User: The target is an extradiol ring-cleavage dioxygenase class III enzyme subunit B domain-containing protein, and the binder is an 82-residue minibinder.
Target sequence: MSNATMPCLFVGHGSPMNLVLENRFTEALETLCKELPTPKAILVISAHWYTNQTAVSISSGIAYETLYDFYGFPPSLYEINYQSPSNNTLSKRIATLLDVPLVERGLDHGAWMPLHFLFPKASIPVIQLSLNKNLPLPLHVKIGEQLQVLRDEGIMIIGSGNITHNLGMVDFYNMNAPAVAWAHNVDDFVQRAFTCNDVESLVRIEERCPDFKTAHPSIDHYLPLLYIAGARREEDTVKILTPFFQNASLSMRGFMLS
Starting binder, the first current lead: SKEEMVLQMLAHIIYEMLQEGNVGDKYAGQAGGQVRRFVKDYPEKAQELYDFIEDLYNRLSDDEKEKKRFAEKLLKVVEEVQ

Folding the sequences together gives this model.
Amino acid sequence: MSNATMPCLFVGHGSPMNLVLENRFTEALETLCKELPTPKAILVISAHWYTNQTAVSISSGIAYETLYDFYGFPPSLYEINYQSPSNNTLSKRIATLLDVPLVERGLDHGAWMPLHFLFPKASIPVIQLSLNKNLPLPLHVKIGEQLQVLRDEGIMIIGSGNITHNLGMVDFYNMNAPAVAWAHNVDDFVQRAFTCNDVESLVRIEERCPDFKTAHPSIDHYLPLLYIAGARREEDTVKILTPFFQNASLSMRGFMLS
Amino acid sequence: SKEEMVLQMLAHIIYEMLQEGNVGDKYAGQAGGQVRRFVKDYPEKAQELYDFIEDLYNRLSDDEKEKKRFAEKLLKVVEEVQ
């Protein structure tokens, strides 16, 4: 064992509006930045890379392209350039570990937006792993288990999504609106299951949490959590991150395992 | 400004619902209600919202019929409230 075990995180990244706001969420991430160890590389599982086949990102350049996978925001958001250096040797190692293809792709905002606050220098290689839309929930956890060894190799694993994510039901007038009951119910269910390492409840959430389908019309923002649940070790301590809501219905809750 | 930030958040919601494929009648009703509320509260921004939704519509391919119907319903809501 030549390296200390790296923490892994689930981050509720929320709306791109957080890039232009100073609020309790952005302040909490800036504080966490000061507490995090410096990894050799970061592996991100983002809700915004949702594919028919699991893939690992690779870059032909010295850095990954910044993807602006949002629309209609002010020009200042498109001027943010998160120039993460490439590490194609590590991309190939991860692809071999999982027996999956490499795909040329830049960083989507699910990856670079929280990293903008957590690692603002952009000096650490960042690699993405896609969510496979064809996998049942237990297999996402199994992939997380396969990734666990990377924590001994100086790699920080970050799942980026939101515990509740129903955009049709957000209060777009008030970021600080009180949360709706179904959002609280799902957030409470997930917090209890994750904190207690109740993986069965996390993978059977559609059966066990009646409000889950309301919270996730599409499941992509939930799935990254399952990779972090899989990468968890028995000795990990759970720290709750950003335990609040935005826009009445977006749970910003995260977890740190260290 | 506050009006611009609210418009940008609504635009984000509409765009993401399209990308996620959450465009069936239930979701069209939810988004339509939010569009209606916005246009009533900020009528001077109604054309800007219309132009945004129309641009999204024009970016959709011909075989994305359910997404096109979703955008058409929202455009119609803007027209009705104006």
């Amino acid at each position: 064992m030549s390296n200390a075990t790296m923490p892994c995180l689930f981050v509720g990244h929320g709306s791109p509006m957080n890039l232009v706001l100073e609020n309790r969420f952005t302040e909490a991430l800036e504080t966490l930045c000061k507490e995090l160890p410096t990894p050799k590389a970061i592996l991100v599982i983002s809700a915004h890379w949702y594919t028919n086949q699991t893939a690992v990102s690779i870059s032909s350049g010295i850095a990954y392209e910044t993807l602006y996978d949002f629309y209609g925001f002010p020009p200042s958001l498109y001027e943010i350039n998160y120039q993460s250096p490439s590490n194609n040797t590590l991309s190939k190692r991860i692809a071999t570990l999982l027996d999956v293809p490499l795909v040329e792709r830049g960083l989507d905002h699910g990856a670079w937006m929280p990293l903008h606050f957590l690692f603002p220098k952009a000096s650490i290689p960042v690699i993405q792993l896609s969510l496979n839309k064809n996998l049942p929930l237990p297999l996402h956890v199994k992939i997380g288990e396969q990734l666990q060894v990377l924590r001994d190799e100086g790699i920080m694993i970050i799942g980026s999504g939101n515990i509740t994510h129903n955009l049709g039901m957000v209060d777009f007038y008030n970021m600080n609106a009180p949360a709706v009951a179904w959002a609280h119910n799902v957030d409470d269910f997930v917090q209890r299951a994750f904190t207690c390492n109740d993986v069965e409840s996390l993978v059977r959430i559609e059966e066990r949490c009646p409000d889950f389908k309301t919270a996730h019309p599409s499941i992509d923002h939930y799935l990254p959590l399952l990779y972090i649940a899989g990468a968890r070790r028995e000795e990990d301590t759970v720290k709750i991150l950003t335990p609040f809501f935005q826009n009445a219905s977006l749970s910003m809750r995260g977890f740190m395992l260290s | 400004s506050k009006e611009e930030m609210v418009l940008q958040m609504l635009a984000h919601i509409i765009y993401e619902m399209l990308q996620e494929g959450n465009v069936g009648d239930k979701y069209a009703g939810q988004a339509g209600g939010q569009v209606r509320r916005f246009v009533k509260d900020y009528p001077e921004k109604a054309q800007e919202l219309y132009d945004f939704i129309e641009d999204l519509y024009n970016r959709l391919s011909d075989d994305e019929k359910e997404k096109k119907r979703f955008a058409e319903k929202l455009l119609k809501v803007v027209e009705e409230v104006q």
Every structure here, and every gain, loss or tie, is a computed estimate, not a laboratory measurement.
The first candidate is Gln34→Arg, on binder helix 2. Gln34 hydrogen-bonds through its side chain to the backbone of the target's Gly168 and Val170, and rests on Phe172. How does the Gln34→Arg variant stack up against the current lead on predicted binding?

Advisor: Behind it, by prediction, so Gln34 stays. Arg34 keeps both backbone hydrogen bonds, adds one to Leu167, and touches more of the loop. Elsewhere, though, binder residues Met17, Gln30 and Phe38 lose contacts with the target. A bulky charged chain may sit poorly on this largely nonpolar stretch, but the contacts alone don't settle it.

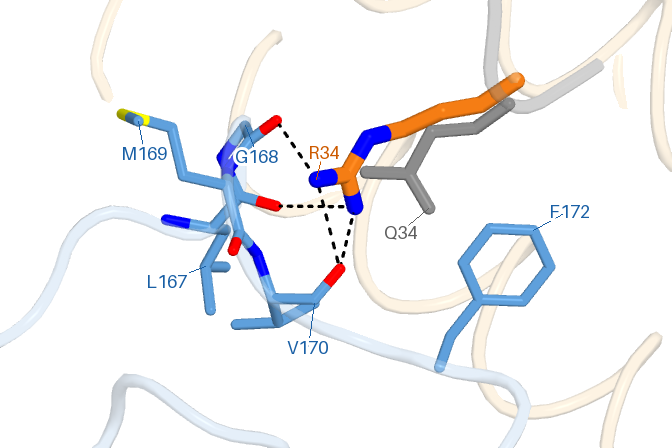
Close-up of Gln34→Arg with target residues Leu167, Gly168, Met169, Val170 and Phe172; the old side chain is gray, the new one orange and the target blue. Throughout, dashed lines are the polar contacts of just the one model drawn; some don't hold up in repeat predictions, and the text doesn't count them.

User: Next is Phe52→Lys, on helix 3. Phe52 lays its ring against the target's Tyr71. Does Phe52→Lys make this binder a better binder?

Advisor: Yes, it is predicted to, and this becomes the current lead. Lys52 still packs against Tyr71, and its backbone now hydrogen-bonds to that residue. Binder residues Gln8 and Ala11 also pick up contacts with the target's Gly72, Phe73 and Tyr71, while Met17 and Phe38 each lose one. A likely reason is that a long, flexible chain can lie along Tyr71 while keeping its charged end in water.

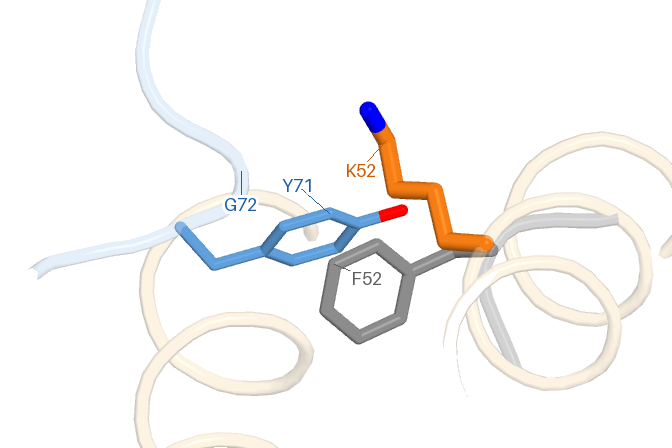
Close-up of Phe52→Lys beside target residues Tyr71 and Gly72.

User: On that lead, take Asn22→Arg, in the loop between helices 1 and 2. Asn22 hydrogen-bonds to the target's Ser218. Real talk, is Asn22→Arg bad news for predicted binding?

Advisor: Yes, predicted binding suffers, and Asn22 is kept. Arg22 leans on the target's Pro217 but no longer bonds to Ser218. Binder residues Met17, Tyr27 and Gln30 lose contacts too. The likely problem is that a much larger, charged side chain replaces a compact polar one, at the expense of its neighbors.

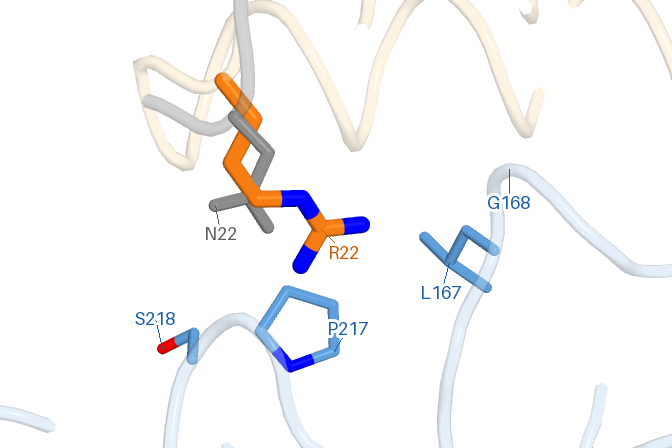
Close-up of Asn22→Arg with target residues Leu167, Gly168, Pro217 and Ser218.

User: Back to helix 3, with Lys52→Met. Lys52 packs on the target's Tyr71, and its backbone hydrogen-bonds there. How does the Lys52→Met variant stack up against the current lead on predicted binding?

Advisor: Roughly level, by prediction, so the lead keeps Lys52. Met52 retains the backbone bond and the packing on Tyr71, and also reaches Gly72. Lysine and methionine share length and flexibility but not charge, which suggests that the shape of the chain matters more here than its positive end.

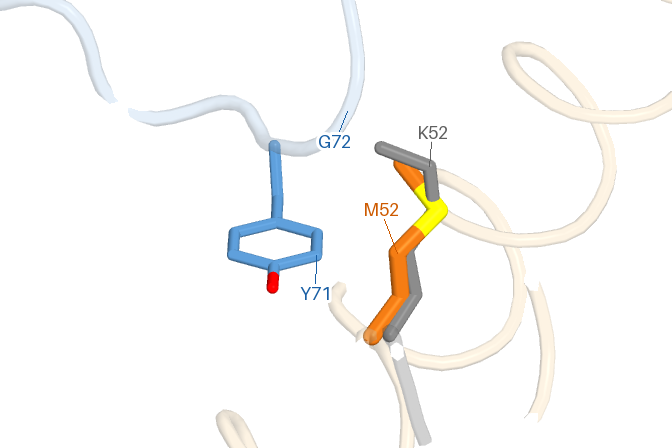
Close-up of Lys52→Met beside target residues Tyr71 and Gly72.

User: Now Tyr42→Phe, in the loop after helix 2. Tyr42 packs against the target's Tyr173. Does Tyr42→Phe make this binder a better binder?

Advisor: No, it's predicted to be no different, and Tyr42 remains. Phe42 makes the same contact with Tyr173. The only thing removed is a hydroxyl, which had no hydrogen bond to the target, so the ring probably does the work.

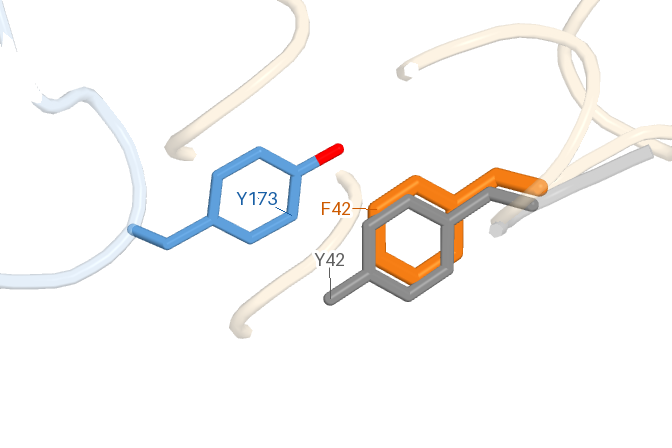
Close-up of Tyr42→Phe beside target residue Tyr173.

User: Position 34 again, this time Gln34→Leu. In the current lead, Gln34 hydrogen-bonds to the backbone of the target's Val170 and packs on Phe172. Real talk, is Gln34→Leu bad news for predicted binding?

Advisor: No, it's neutral news in the predictions, and the lead is unchanged. Leu34 gives up the hydrogen bond but packs on Gly168 and Phe172. Greasy contact probably makes up for the lost polar one. Asn22 also loses its bond to Ser218 here without a predicted penalty, so that bond may count for little by itself.

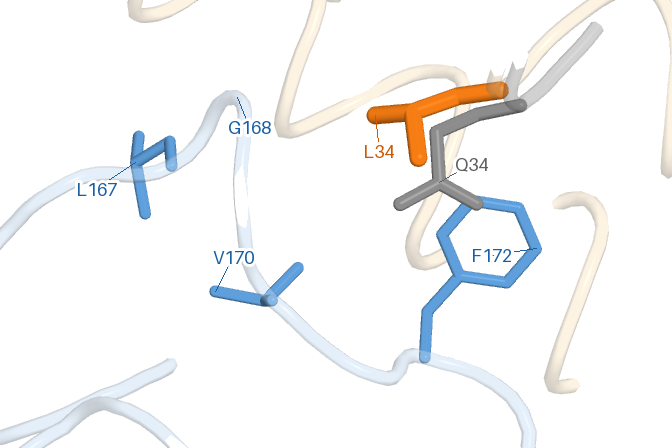
Close-up of Gln34→Leu with target residues Leu167, Gly168, Val170 and Phe172.

User: On helix 1, the candidate is His12→Asn. His12 packs against the target's Pro16, Phe70 and Phe73. How does the His12→Asn variant stack up against the current lead on predicted binding?

Advisor: Roughly level, by prediction, and His12 stays. Asn12 keeps only Phe73 of the three, but its side chain hydrogen-bonds to the backbone of Tyr71. Binder residue Met9 also drops a contact with the target's Ser15. The new polar bond may offset the lost packing.

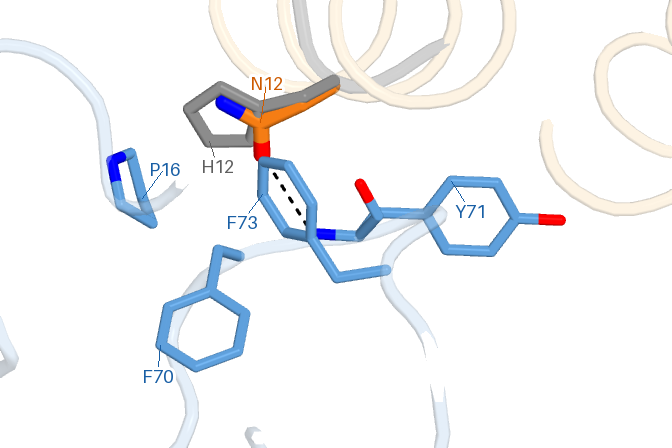
Close-up of His12→Asn with target residues Pro16, Phe70, Tyr71 and Phe73.

User: One position back on helix 1 is Ala11→Arg. Ala11 is a small residue resting against the target's Tyr71. Does Ala11→Arg make this binder a better binder?

Advisor: No, a much worse one, by prediction, so Ala11 stays. Arg11 hydrogen-bonds to the backbone of Gly72 and packs on that residue, but the contact with Tyr71 goes. Gln8 and Asn22 lose target contacts as well. A long charged chain probably doesn't fit where alanine sits close to the target, and one new hydrogen bond doesn't rescue it.

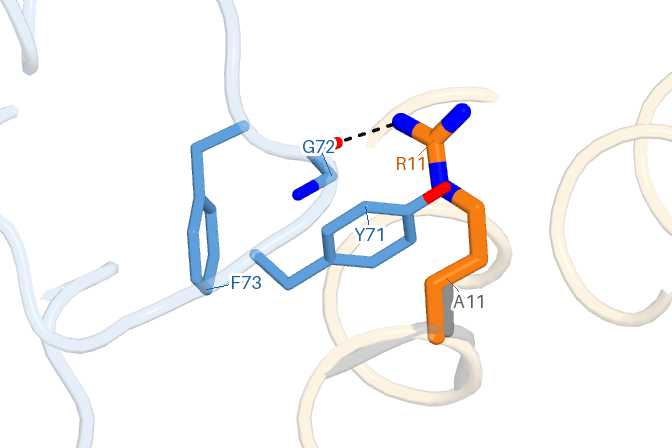
Close-up of Ala11→Arg with target residues Tyr71, Gly72 and Phe73.

User: Next along is Leu10→Arg. Leu10 packs on the target's Phe172. Real talk, is Leu10→Arg bad news for predicted binding?

Advisor: Yes, predicted binding suffers badly, and Leu10 is retained. Arg10 still touches Phe172, and other binder residues even gain: His12 forms a backbone-to-backbone hydrogen bond with Tyr71, and Glu16 bonds to the target's His165. Yet the prediction falls a long way. The likely cost is putting a charge against a greasy aromatic surface in place of a nonpolar side chain.

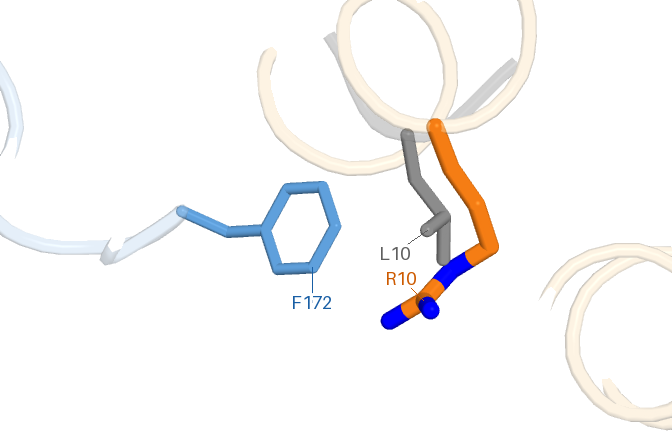
Close-up of Leu10→Arg beside target residue Phe172.

User: Still on helix 1, consider Tyr15→Phe. Tyr15 packs against the target's Asp69, Phe70 and Tyr71. How does the Tyr15→Phe variant stack up against the current lead on predicted binding?

Advisor: Roughly level, by prediction, so the lead keeps Tyr15. Phe15 touches the same three residues. As at position 42, the hydroxyl seems dispensable while an aromatic ring remains.

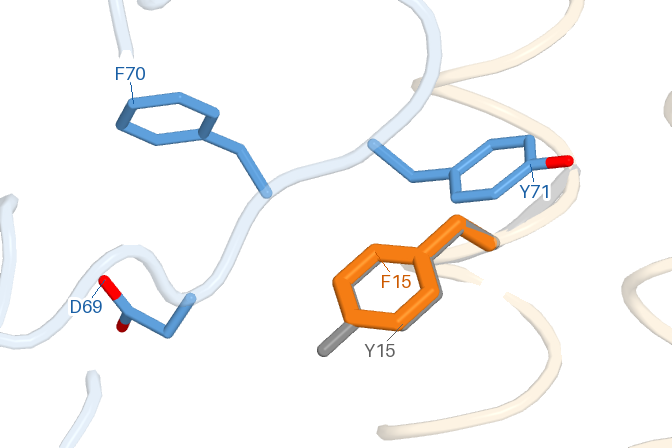
Close-up of Tyr15→Phe with target residues Asp69, Phe70 and Tyr71.

User: On helix 2, try Phe38→Tyr. In the current lead, Phe38 meets the target through a hydrogen bond from its backbone to Tyr173. Does Phe38→Tyr make this binder a better binder?

Advisor: No, the prediction shows no difference, and Phe38 stays. Tyr38 has only a marginal contact with Tyr173, and the backbone bond is gone. Since the side chain had little to do with the target beforehand, a small change to it would be expected to matter little.

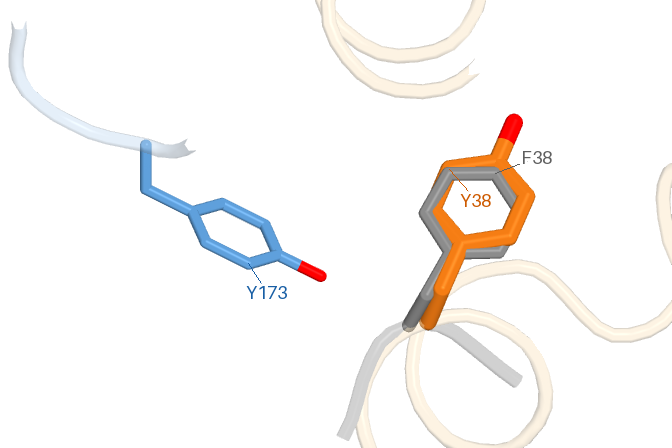
Close-up of Phe38→Tyr beside target residue Tyr173.

User: Position 15 returns with Tyr15→Val. Tyr15 still covers the target's Asp69, Phe70 and Tyr71. Real talk, is Tyr15→Val bad news for predicted binding?

Advisor: Yes, predicted binding drops sharply, and Tyr15 is kept. Val15 reaches only Tyr71, and binder residues Gln8, Ala11 and His12 each lose a contact nearby. Glu20 gains one with Ser218, which doesn't make up for it. Phenylalanine was neutral here, so the likely loss is the broad aromatic ring, which short valine can't replace.

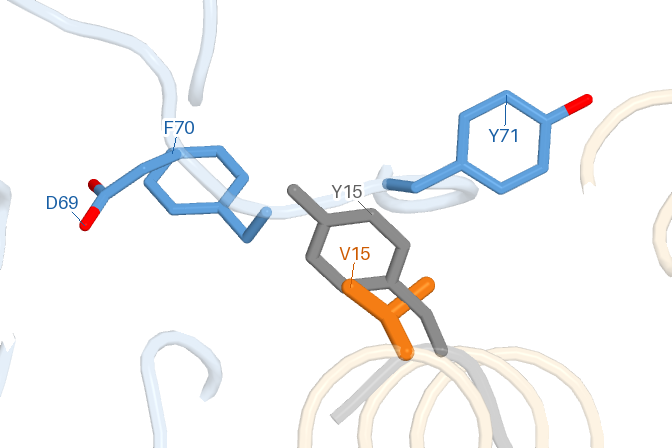
Close-up of Tyr15→Val with target residues Asp69, Phe70 and Tyr71.

User: Near the start of helix 1 comes Val6→Leu. Val6 packs against the target's Phe172 and Tyr173. How does the Val6→Leu variant stack up against the current lead on predicted binding?

Advisor: Ahead of it, by prediction, so the lead now carries both Lys52 and Leu6. Leu6 touches the same two aromatics. Elsewhere, Arg37 gains a salt bridge with the target's Asp171 and Phe38 packs on Phe172, while Met9 loses Ser15. A slightly larger greasy side chain probably suits this aromatic pair better.

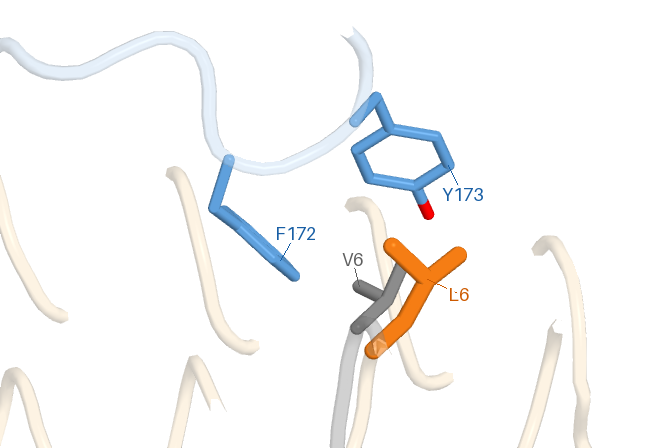
Close-up of Val6→Leu beside target residues Phe172 and Tyr173.

User: On this new lead, the candidate is Asp41→Leu, on helix 2. Asp41 both hydrogen-bonds to and packs on the target's Tyr173. Does Asp41→Leu make this binder a better binder?

Advisor: No, a worse one, by prediction, and Asp41 stays. Leu41 still packs on Tyr173 but can't make the side-chain hydrogen bond. Arg37 also loses its salt bridge with Asp171, and Phe38 and Tyr42 lose packing. Removing a polar partner for Tyr173 is a plausible cause, though the neighboring losses may contribute.

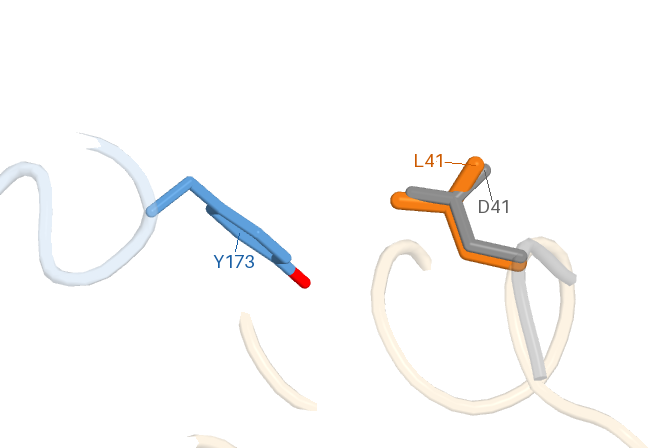
Close-up of Asp41→Leu beside target residue Tyr173.

User: Now Phe38→Ile. In the current lead, Phe38 packs on the target's Phe172. Real talk, is Phe38→Ile bad news for predicted binding?

Advisor: No, it's neutral news in the predictions, and Phe38 remains. Ile38 keeps the contact with Phe172. Tyrosine was also neutral here, so this position doesn't seem to need one particular side chain.

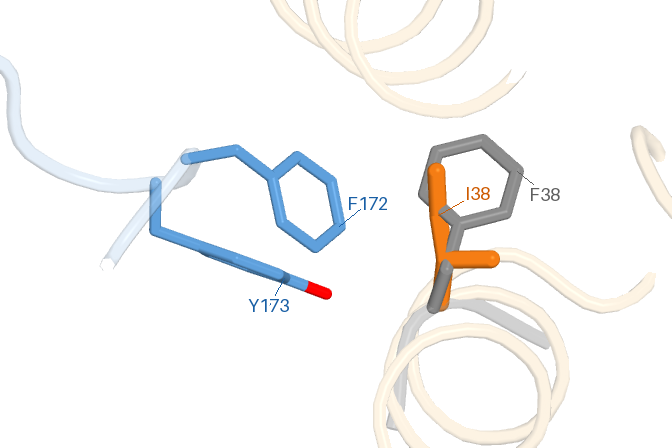
Close-up of Phe38→Ile with target residues Phe172 and Tyr173.

User: Position 41 again, with Asp41→Pro. Asp41 hydrogen-bonds to and packs on the target's Tyr173. How does the Asp41→Pro variant stack up against the current lead on predicted binding?

Advisor: Far behind it, by prediction, so Asp41 stays. The modelling doesn't settle on a trustworthy placement of this binder on the target, so there are no new contacts to interpret. Proline tends to disrupt helices, and position 41 lies in one, which probably harms more than a single contact.

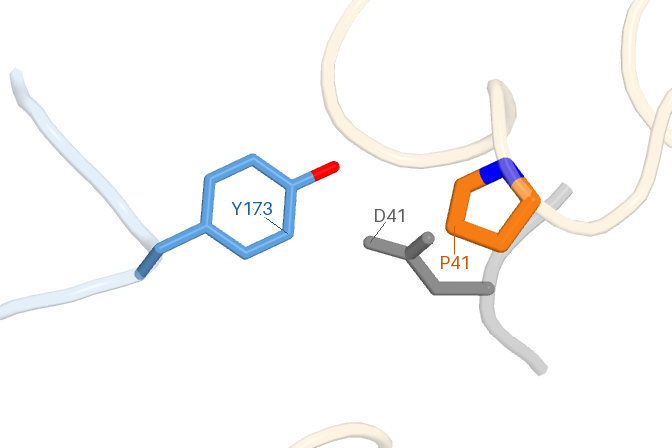
Close-up of Asp41→Pro beside target residue Tyr173.

User: Back on helix 1, take Ile13→Leu. Ile13 packs against the target's Leu167, Val170 and Phe172. Does Ile13→Leu make this binder a better binder?

Advisor: No, a worse one, by prediction, and Ile13 is kept. Leu13 touches only Leu167. Arg37 loses its salt bridge with Asp171, and Asp41 loses packing on Tyr173. The two side chains are equally greasy and similar in size, so the difference is probably one of shape.

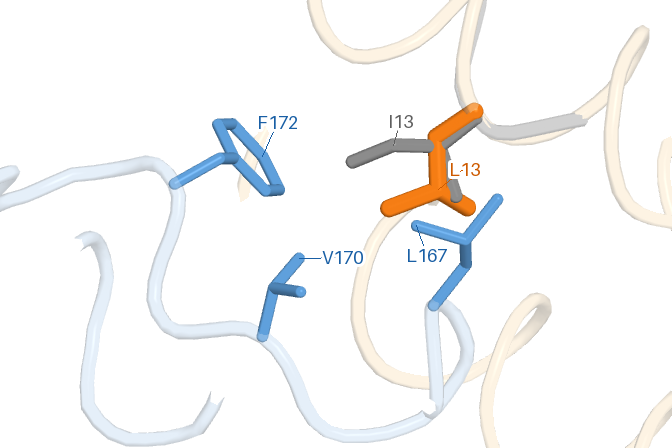
Close-up of Ile13→Leu with target residues Leu167, Val170 and Phe172.

User: Position 12 once more, with His12→Ser. His12 packs on the target's Pro16, Phe70 and Phe73. Real talk, is His12→Ser bad news for predicted binding?

Advisor: No, it's neutral news in the predictions, and the lead holds. Ser12 keeps just Phe73. Glu20 gains a hydrogen bond to His165, while Lys52 loses its packing on Tyr71. Asparagine was neutral as well, so this position appears tolerant of smaller polar residues.

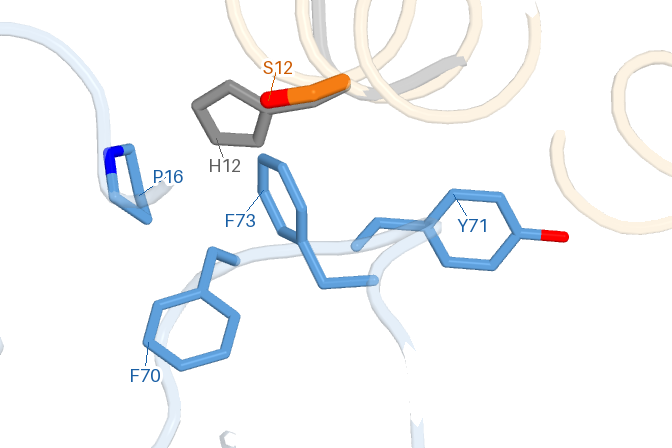
Close-up of His12→Ser with target residues Pro16, Phe70, Tyr71 and Phe73.

User: Which design stands as the overall best?

Advisor: The one carrying Phe52→Lys and Val6→Leu, which is predicted to be far better than the starting binder.
Final binder sequence: SKEEMLLQMLAHIIYEMLQEGNVGDKYAGQAGGQVRRFVKDYPEKAQELYDKIEDLYNRLSDDEKEKKRFAEKLLKVVEEVQ

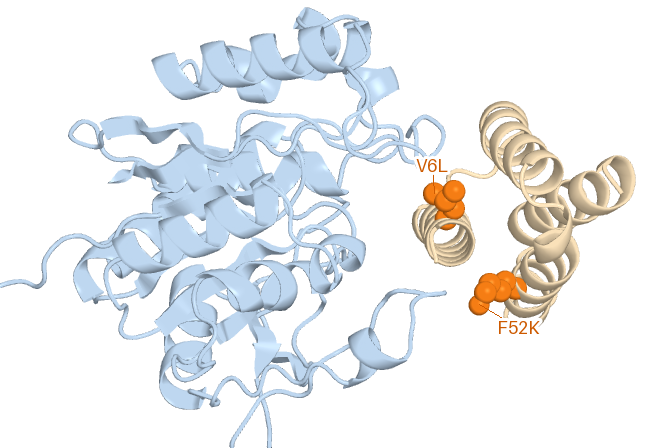
The whole final complex, with the target pale blue, the binder pale orange and the side chains that differ from the start shown as orange spheres.

User: So what does this target want from a binder?

Advisor: The predictions favor a greasy helix 1 facing the target's aromatic loops. Leucine is preferred at position 6 against Phe172 and Tyr173, leucine over arginine at 10, and isoleucine over leucine at 13. Position 11 should stay small beside Tyr71, and position 15 needs an aromatic ring, with or without its hydroxyl.

On helix 2, aspartate at 41 suits Tyr173 better than leucine does, and proline there should be avoided. Position 34 accepts glutamine or leucine but not arginine. On helix 3, a long, flexible chain at 52, either lysine or methionine, is favored over phenylalanine against Tyr71. In the loop, asparagine at 22 beats arginine near Pro217 and Ser218.

Positions 12, 38 and 42 tolerate the changes tried, so they look like places to adjust other properties. The main thing to avoid is arginine in these close contacts: it is predicted to hurt at 10, 11, 22 and 34, even where it forms new hydrogen bonds. Counting contacts isn't enough; the side chain also has to suit its surroundings.